User: The target is a bacterial aspartate racemase: MAEAAAPKRRPLVGIIGGMGPEATVDLMRRIILATPARDDADHIHVLADNNPAVPSRIKALIEKTGPSPLPELVRMAKGLASSGATMLAMPCNTAHYYAGDIAAAVTIPLLDMIVLTADRVAKMVPPKATIGMLASTAAIDIGLYERALRGHGLEINTPDRQGDVMAIIRAVKAGDTGTAQREDLSDIADELMQAGADIVLVACTELSILTDSITKTVPVVDALTVLAEEIVARTRA

The starting binder is a nanobody: QLQLVESGGGLVQAGGSMRLSCAASRNVILVWLGWHRQAPGKQRELVAKITDGAADYADSVKGRFTISRDNTKNTVYLQMNSLKVEDTAVYYCAAFSAEDRLFYWGQGTQVTVSS

Folding the sequences together gives this model.
């Protein structure tokens, strides 16, 4: 068989990360777990820019007191592209506020975790289902998931205990992923179900670290898992 | 593949009662079980659901319908009392499998309430 005149471009996933750094490692682990592999060479080539110095999304978008993270996110995207990335992924829900601007700055695709997750949820549930959101207050306020889910005709509930969700997120950012945080998250997920949710959406990458605490007690979809699975599907297609 | 097997449908007079059953074909952790219905020319709607923590009902059936589950048999029941002609529909069982991370649906059973 004659070979093609040019070599095939090998898939390489560039991760725009550090928001937070634990969530970036968690995405890499989920990609590995989702990959059907018998040996190292079956796994996906990943370059991760695990950059905790990206300006705060909260200070820029909510408080309106900090510099925009966009220039640094664009620099990271371009750096990954120039290093050979064939697609980009960003394990931070709130940072997707900038997804359009990041995608416009490069010629390789950015996998939009918000869009991918909303599409997955819409295929899983009947029309007009109610989605219980476990997300940061910032993510709820900027409305990324609300817009995407309502575009599919879905309803959204948020927890009465949103302050406690924020406390869990802060604890995870400080390195506490222990039993108390896991039990609190499970209780809040149960309360969303009791309030009428048909499925819980985990839409904060710090909370994604704790999702295994609730998977056996409530219907749940985790945005970080969706992203990992989409990466695997597109890389091995 | 997980199958949900419905039984108990049929014809009943208005004011009567009927019980639907739905059994899972294998022993799996089901963390959401419920019933939807679809009347002719209408959209499918949630009727009742049950989790480990709560049962929840559509407003149109509250006080008349009761959902329950038997965890030892992976079976969900819908007891329908004081039936009305407007309850006439195909009733679908649904369940979420924690292991598969998917909703599964039964093929449906017809309930017809005659006046």
């Amino acid at each position: 068989m004659a070979e093609a005149a040019a070599p095939k471009r090998r898939p390489l996933v560039g991760i725009i990360g550090g928001m937070g750094p634990e969530a970036t490692v968690d995405l890499m682990r989920r990609i590995i777990l989702a990959t059907p592999a018998r040996d190292d060479a079956d796994h996906i080539h990943v370059l991760a820019d695990n950059n905790p110095a990206v300006p705060s999304r909260i200070k820029a978008l909510i408080e309106k007191t900090g510099p925009s993270p966009l220039p640094e996110l664009v620099r990271m995207a371009k750096g990954l592209a120039s290093s050979g990335a064939t697609m980009l992924a960003m394990p931070c829900n709130t940072a997707h506020y900038y997804a359009g601007d990041i995608a416009a700055a490069v010629t390789i695709p950015l996998l939009d975790m918000i869009v991918l997750t909303a599409d997955r949820v819409a295929k899983m549930v009947p029309p007009k289902a109610t989605i219980g959101m476990l997300a940061s207050t910032a993510a709820i306020d900027i409305g990324l998931y609300e817009r995407a889910l309502r575009g599919h005709g879905l309803e959204i509930n948020t927890p009465d205990r949103q302050g406690d969700v924020m406390a869990i997120i802060r604890a995870v950012k400080a390195g506490d992923t222990g039993t108390a945080q896991r039990e609190d998250l499970s209780d809040i997920a149960d309360e969303l179900m009791q309030a009428g949710a048909d499925i819980v959406l985990v839409a904060c990458t710090e909370l994604s670290i704790l999702t295994d605490s609730i998977t056996k007690t409530v219907p749940v979809v985790d945005a970080l898992t969706v992203l990992a699975e989409e990466i695997v599907a597109r890389t091995r297609a | 593949q997980l199958q949900l097997v419905e039984s108990g449908g049929g014809l009943v007079q208005a004011g009567g009662s009927m019980r639907l059953s739905c059994a899972a074909s294998r022993n799996v952790i089901l963390v959401w079980l419920g019933w939807h219905r679809q009347a002719p020319g209408k959209q499918r709607e949630l009727v009742a659901k049950i989790t480990d923590g709560a049962a929840d009902y559509a407003d149109s059936v509250k006080g008349r319908f009761t959902i329950s589950r038997d965890n030892t048999k992976n079976t969900v029941y819908l007891q329908m009392n004081s039936l009305k002609v407007e309850d006439t529909a195909v009733y679908y069982c649904a369940a979420f499998s924690a292991e598969d991370r998917l909703f599964y649906w039964g093929q449906g059973t017809q309930v017809t309430v005659s006046s």

Where do they meet?

Model: The site consists largely of target loops and helix edges, around Met124 to Lys128, Asp190 to Ile199 and Thr215 to Glu229. Binder Val31, Trp32 and Phe96 gather around target Pro219, while framework His36 and Trp105 rest on target Pro126. Binder Lys49 and Arg101 form salt bridges with target Asp198 and Glu229, respectively. Numbering is sequential along each chain and follows no antibody scheme. All structures and outcomes here are computed, not measured.

User: What does Asp56Asn/Phe96Gly do?

Model: Predicted affinity decreases sharply. Binder Asp56 in CDR2 has no stable contact, but Phe96 in CDR3 lies against target Met124 and Pro219. Glycine removes that ring and loosens the backbone, a plausible cause, although the design has no reliable pose and neither substitution is isolated.

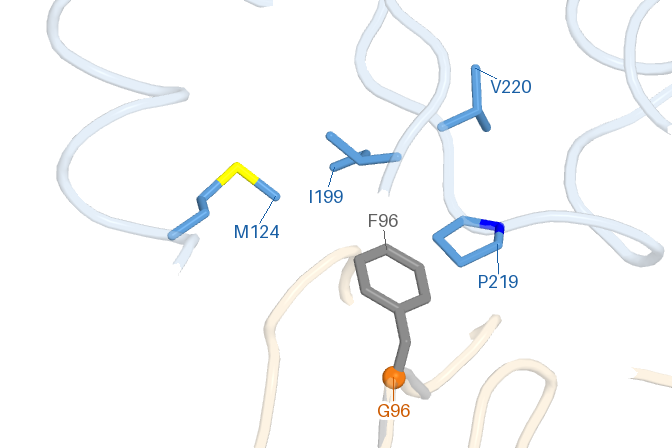
Phe96Gly is overlaid on the earlier pose near target Met124 and Pro219, with the old side chain gray, the new residue orange and the target blue. Each close-up shows one of several predicted models, with close polar atoms joined by dashes; the discussion ignores those that don't recur across predictions.

User: And Phe96Met/Ala98Leu?

Model: This design is far inferior to the start by the score. Methionine replaces the flat ring with a flexible chain, while leucine adds bulk where binder Ala98 grazes target Thr215 and Lys216. Either could upset the fit, but the modelled complex is too uncertain to say.

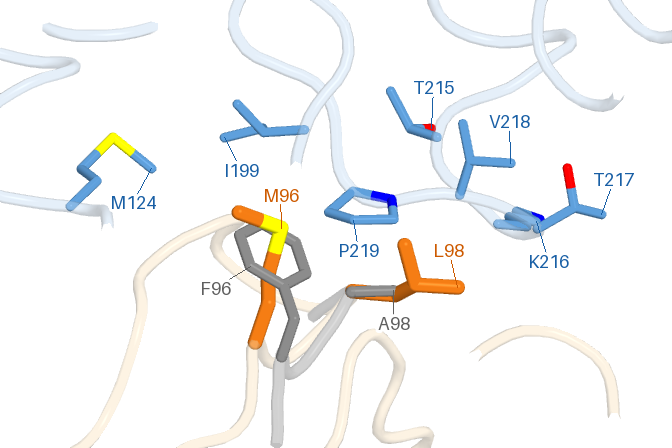
Phe96Met/Ala98Leu is shown with target Met124, Thr215, Lys216 and Pro219.

User: How about Val31Tyr/Lys49Thr?

Model: It is expected to be a much weaker binder than the start. Val31 in CDR1 nestles against target Lys216 through Pro219. Lys49 in CDR2 pairs with target Asp198 and hydrogen-bonds to the backbone of Gly196 and Ala197. Tyrosine may crowd the first spot, and threonine lacks the reach and charge for the second, though no dependable pose emerges.

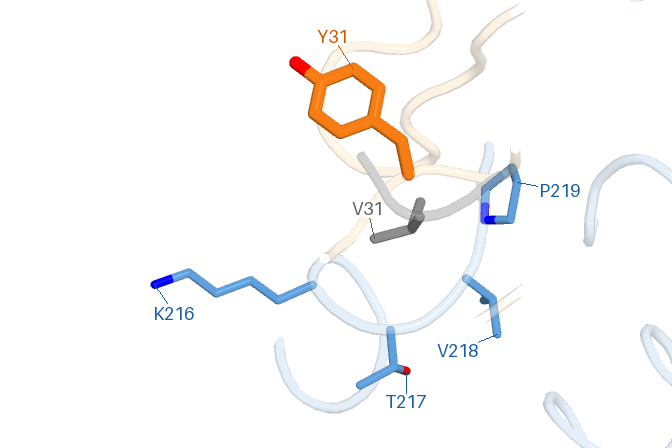
Val31Tyr is overlaid on the earlier pose beside target Lys216 through Pro219.

User: What happens with Asp56Phe?

Model: Predicted affinity increases greatly, and this design becomes the incumbent. Where aspartate has no lasting partner, phenylalanine lies on target Ala195 and Gly196. Such small residues probably leave a flat surface that a ring can cover. Binder Lys49 loses its bond to target Ala197 but gains packing against Asp198, and binder Phe103 now reaches target Pro126.

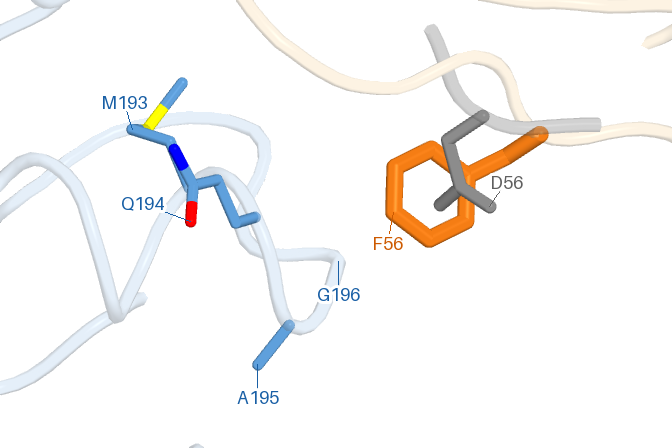
Asp56Phe is shown with target Met193 through Gly196.

User: With Phe56 kept, what about Val31Tyr alone?

Model: The design is far inferior by the score. The compact valine fits against target Thr217, Val218 and Pro219, whereas the tyrosine variant cannot be placed reliably. This substitution is thus costly by itself, probably because the ring is too large.

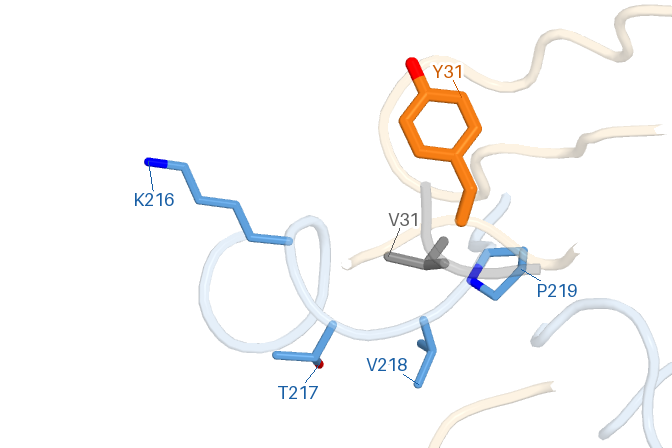
Val31Tyr is overlaid on the earlier pose near target Thr217, Val218 and Pro219.

User: And Trp32Met?

Model: Predicted affinity decreases. In the incumbent, this CDR1 tryptophan spans target Pro126, Asp198 and Pro219 and hydrogen-bonds to Asp198. Methionine keeps only the Pro219 contact. Other contacts shift too, but the likely cost is losing a broad ring with a hydrogen-bond donor.

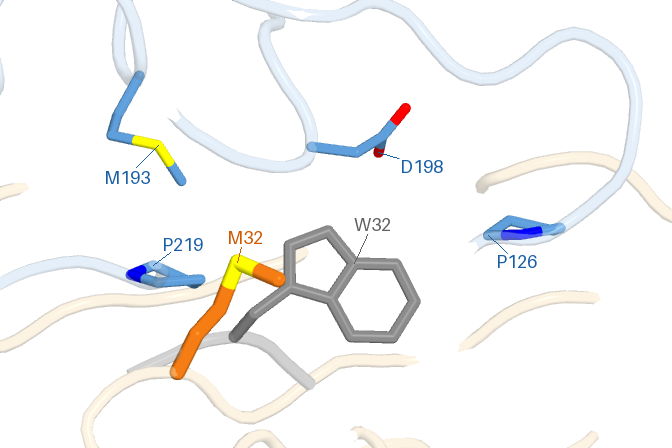
Trp32Met is shown with target Pro126, Asp198 and Pro219.

User: What does Val31Ser give?

Model: A much weaker binder is expected. Serine only brushes target Thr217 through Pro219, and binder Trp32, Lys49 and Phe103 each lose some of their packing. Together with the tyrosine result, this suggests that position 31 needs a nonpolar side chain of modest size.

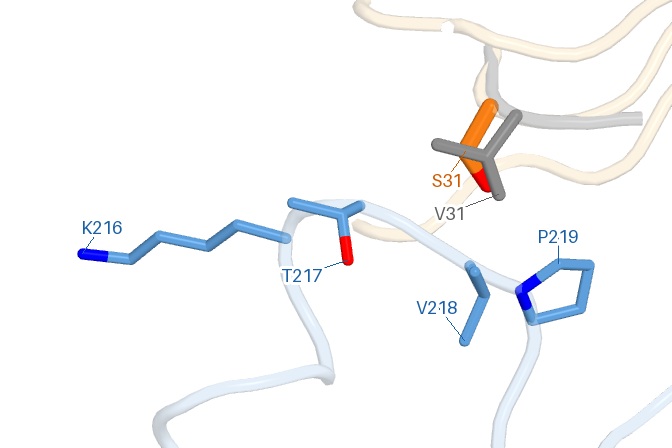
Val31Ser is shown beside target Lys216 through Pro219.

User: How does Ala54Tyr/Phe103Thr fare?

Model: By the score, it is far inferior to the incumbent. Tyr54 in CDR2 leans on target Gln194, which alanine hardly reaches. In CDR3, Phe103 covers target Val125 and Pro126; threonine keeps Pro126 and hydrogen-bonds to the Met124 backbone. Meanwhile, binder Trp32 loses its packing against target Asp198 and Pro219. The new polar contacts may not repay the lost packing, but the two substitutions cannot be separated.

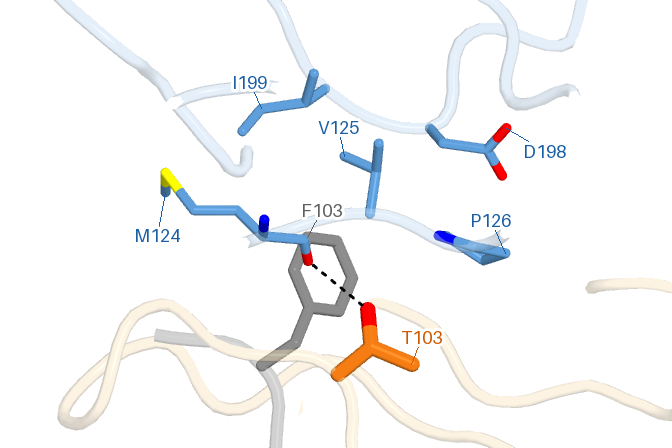
Phe103Thr is shown with target Met124, Val125 and Pro126.

User: And Arg101Thr/Phe103Arg?

Model: Predicted affinity decreases steeply, and the pose is uncertain. Threonine cannot replace the salt bridge from binder Arg101 to target Glu229, and Arg103 would bring a charge to the nonpolar target pair Val125 and Pro126. Either or both may matter.

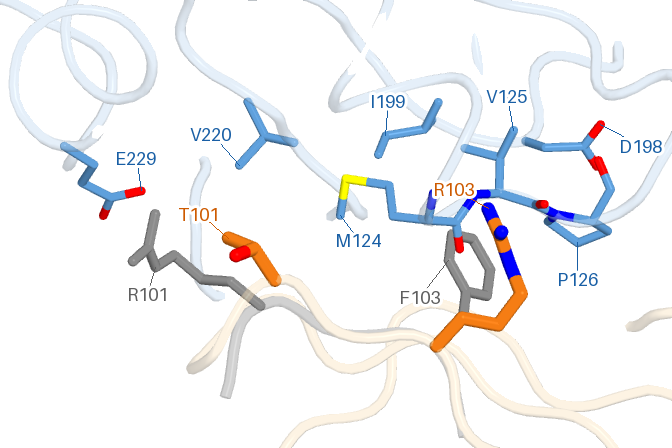
Arg101Thr/Phe103Arg is overlaid on the earlier pose near target Val125, Pro126 and Glu229.

User: What about Phe103Trp?

Model: This is expected to be a much weaker binder. The larger ring may not fit where phenylalanine meets target Val125 and Pro126, though there is no trustworthy pose to confirm that.

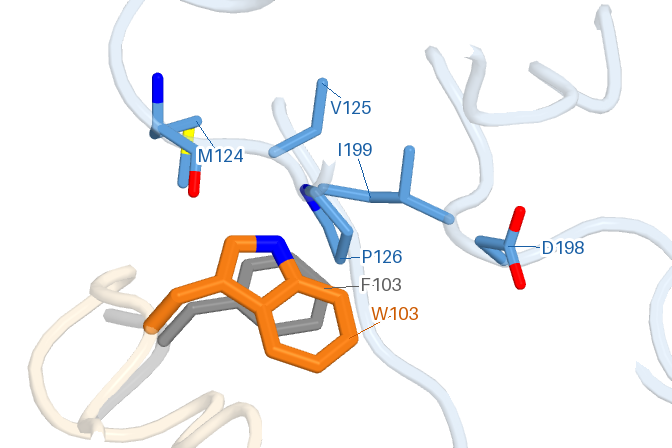
Phe103Trp is overlaid on the earlier pose near target Val125, Pro126 and Ile199.

User: And Phe103Tyr?

Model: It too is far inferior by the score, with no reliable placement. Tyrosine adds only a hydroxyl, so the spot beside target Val125 and Pro126 appears intolerant of extra length or polarity.

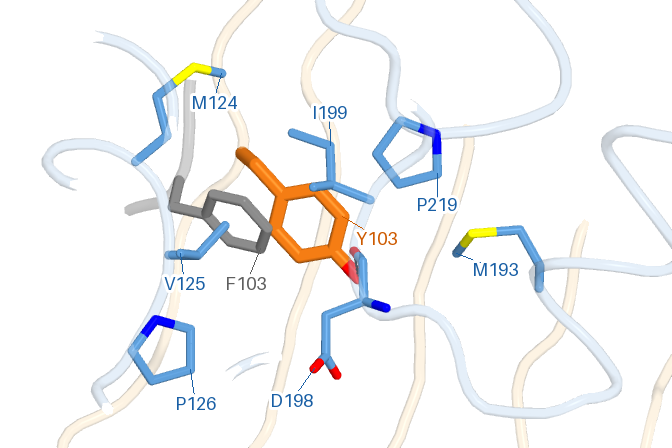
Phe103Tyr is shown with target Val125, Pro126, Asp198 and Ile199.

User: What does Thr51His/Asp52Ser do?

Model: Predicted affinity increases, so both CDR2 substitutions join Phe56 in the incumbent. Histidine rests on target Met193, as threonine does. Binder Asp52 has no steady partner, while serine lightly touches target Asp190 and Gln194. Removing a negative charge near Asp190 may help, but this comparison alone cannot assign credit.

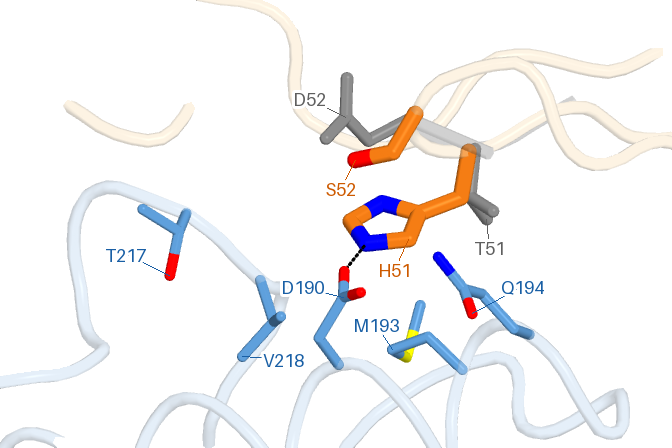
Thr51His/Asp52Ser is shown with target Asp190, Met193 and Gln194.

User: On that background, how is Ala98Tyr?

Model: The design is expected to be a far weaker binder. Tyrosine presses against target Thr215 and Lys216, which alanine only skims. The contacts do not explain the loss, and touching more of the target is evidently no guarantee of improvement.

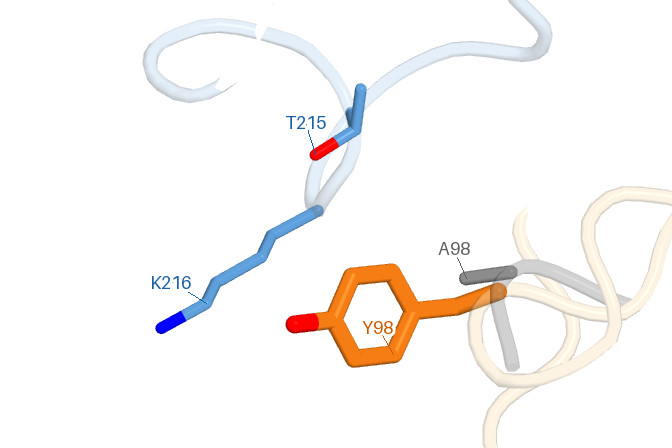
Ala98Tyr is shown with target Thr215 and Lys216.

User: And Trp32Lys?

Model: There is a large decrease in predicted affinity. Lysine might seem a natural partner for target Asp198, yet it loses tryptophan's contacts with that residue. It instead bonds to the target's Ala197 backbone and lies along Met193 and Pro219. A thin, charged chain probably fills this space poorly.

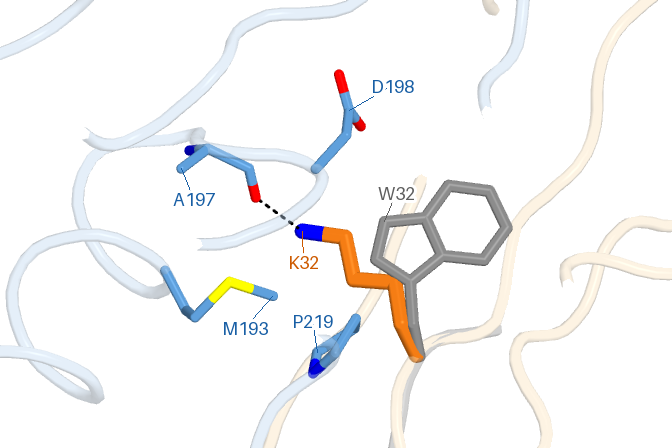
Trp32Lys is shown with target Met193, Ala197, Asp198 and Pro219.

User: What about Trp32His?

Model: It is far inferior by the score. Histidine keeps the hydrogen bond to target Asp198 and touches Met193 and Pro219, but binder Phe103 slips from target Val125 and Pro126 to Pro219. The hydrogen bond alone seems insufficient; tryptophan's bulk may also hold its neighbors in place.

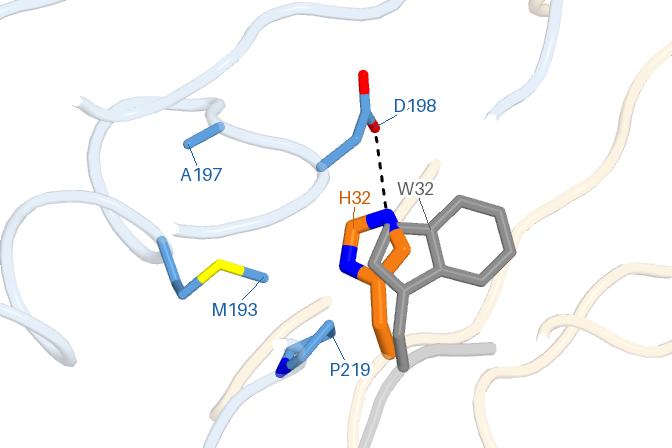
Trp32His is shown with target Met193, Asp198 and Pro219.

User: And Trp32Asn?

Model: Again, a much weaker binder is expected. Asparagine contacts target Met193 and Pro219 and bonds to the Asp198 backbone, but no longer packs against Asp198. Binder Phe103 also loses target Pro126. Since methionine has a milder effect than these polar replacements, nonpolar bulk probably matters here.

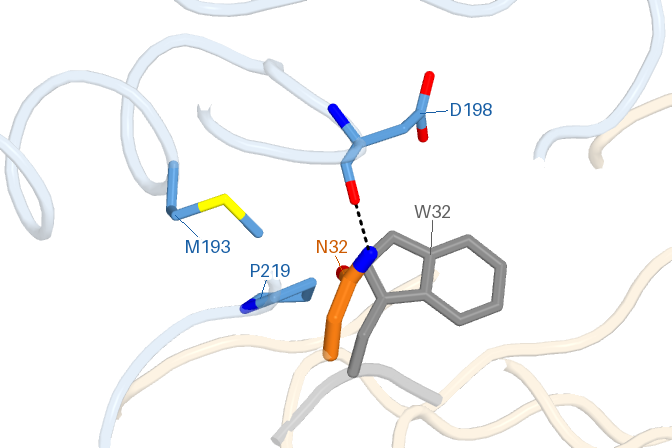
Trp32Asn is shown with target Met193, Asp198 and Pro219.

User: What happens with His51Thr?

Model: This design is superior by the score and becomes the incumbent. Both side chains sit on target Met193, but with threonine restored, binder Trp32 regains target Pro126, which may explain the gain. The design now differs from the Asp56Phe design only by Asp52Ser, pointing to serine as the helpful half of the earlier pair.

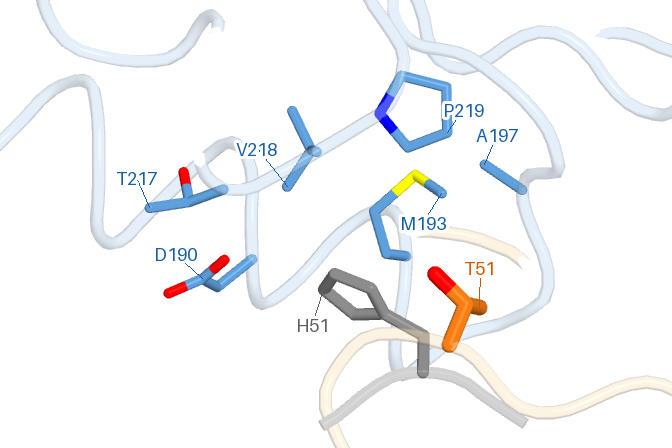
His51Thr is shown with target Asp190, Met193 and Val218.

User: Which design is best overall?

Model: The one carrying Asp52Ser/Asp56Phe, which has a confidently modelled interface and is expected to be a much stronger binder than the start.

Its sequence is: QLQLVESGGGLVQAGGSMRLSCAASRNVILVWLGWHRQAPGKQRELVAKITSGAAFYADSVKGRFTISRDNTKNTVYLQMNSLKVEDTAVYYCAAFSAEDRLFYWGQGTQVTVSS

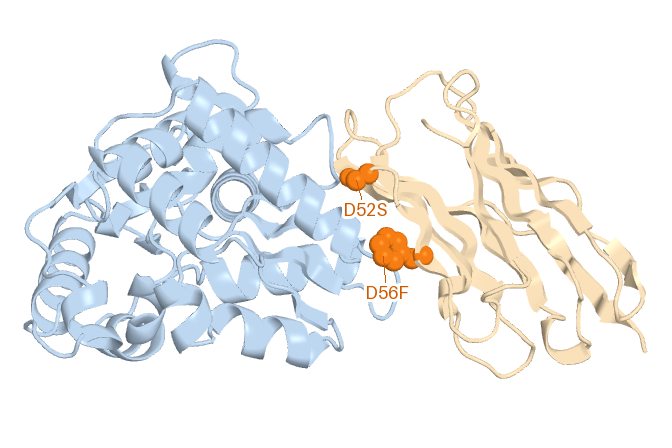
The whole complex shows the target in pale blue and the binder in pale orange, with the Asp52Ser/Asp56Phe side chains as orange spheres.

User: What does this target want from a binder?

Model: The predictions favor closely fitted nonpolar packing around target Pro126 and Pro219. On the binder, that means a compact valine at 31, a tryptophan at 32 that spans both prolines and bonds to target Asp198, and phenylalanine at 103. In CDR2, they favor phenylalanine at 56 over target Ala195 and Gly196, a small neutral serine at 52, and threonine over histidine at 51.

Binder Phe96 and the salt bridges from Lys49 and Arg101 also look worth keeping, though the evidence comes only from paired substitutions. The predictions argue against a bulky or polar residue at 31, a smaller or charged one at 32, a large one at 98, and even close aromatic relatives of phenylalanine at 103.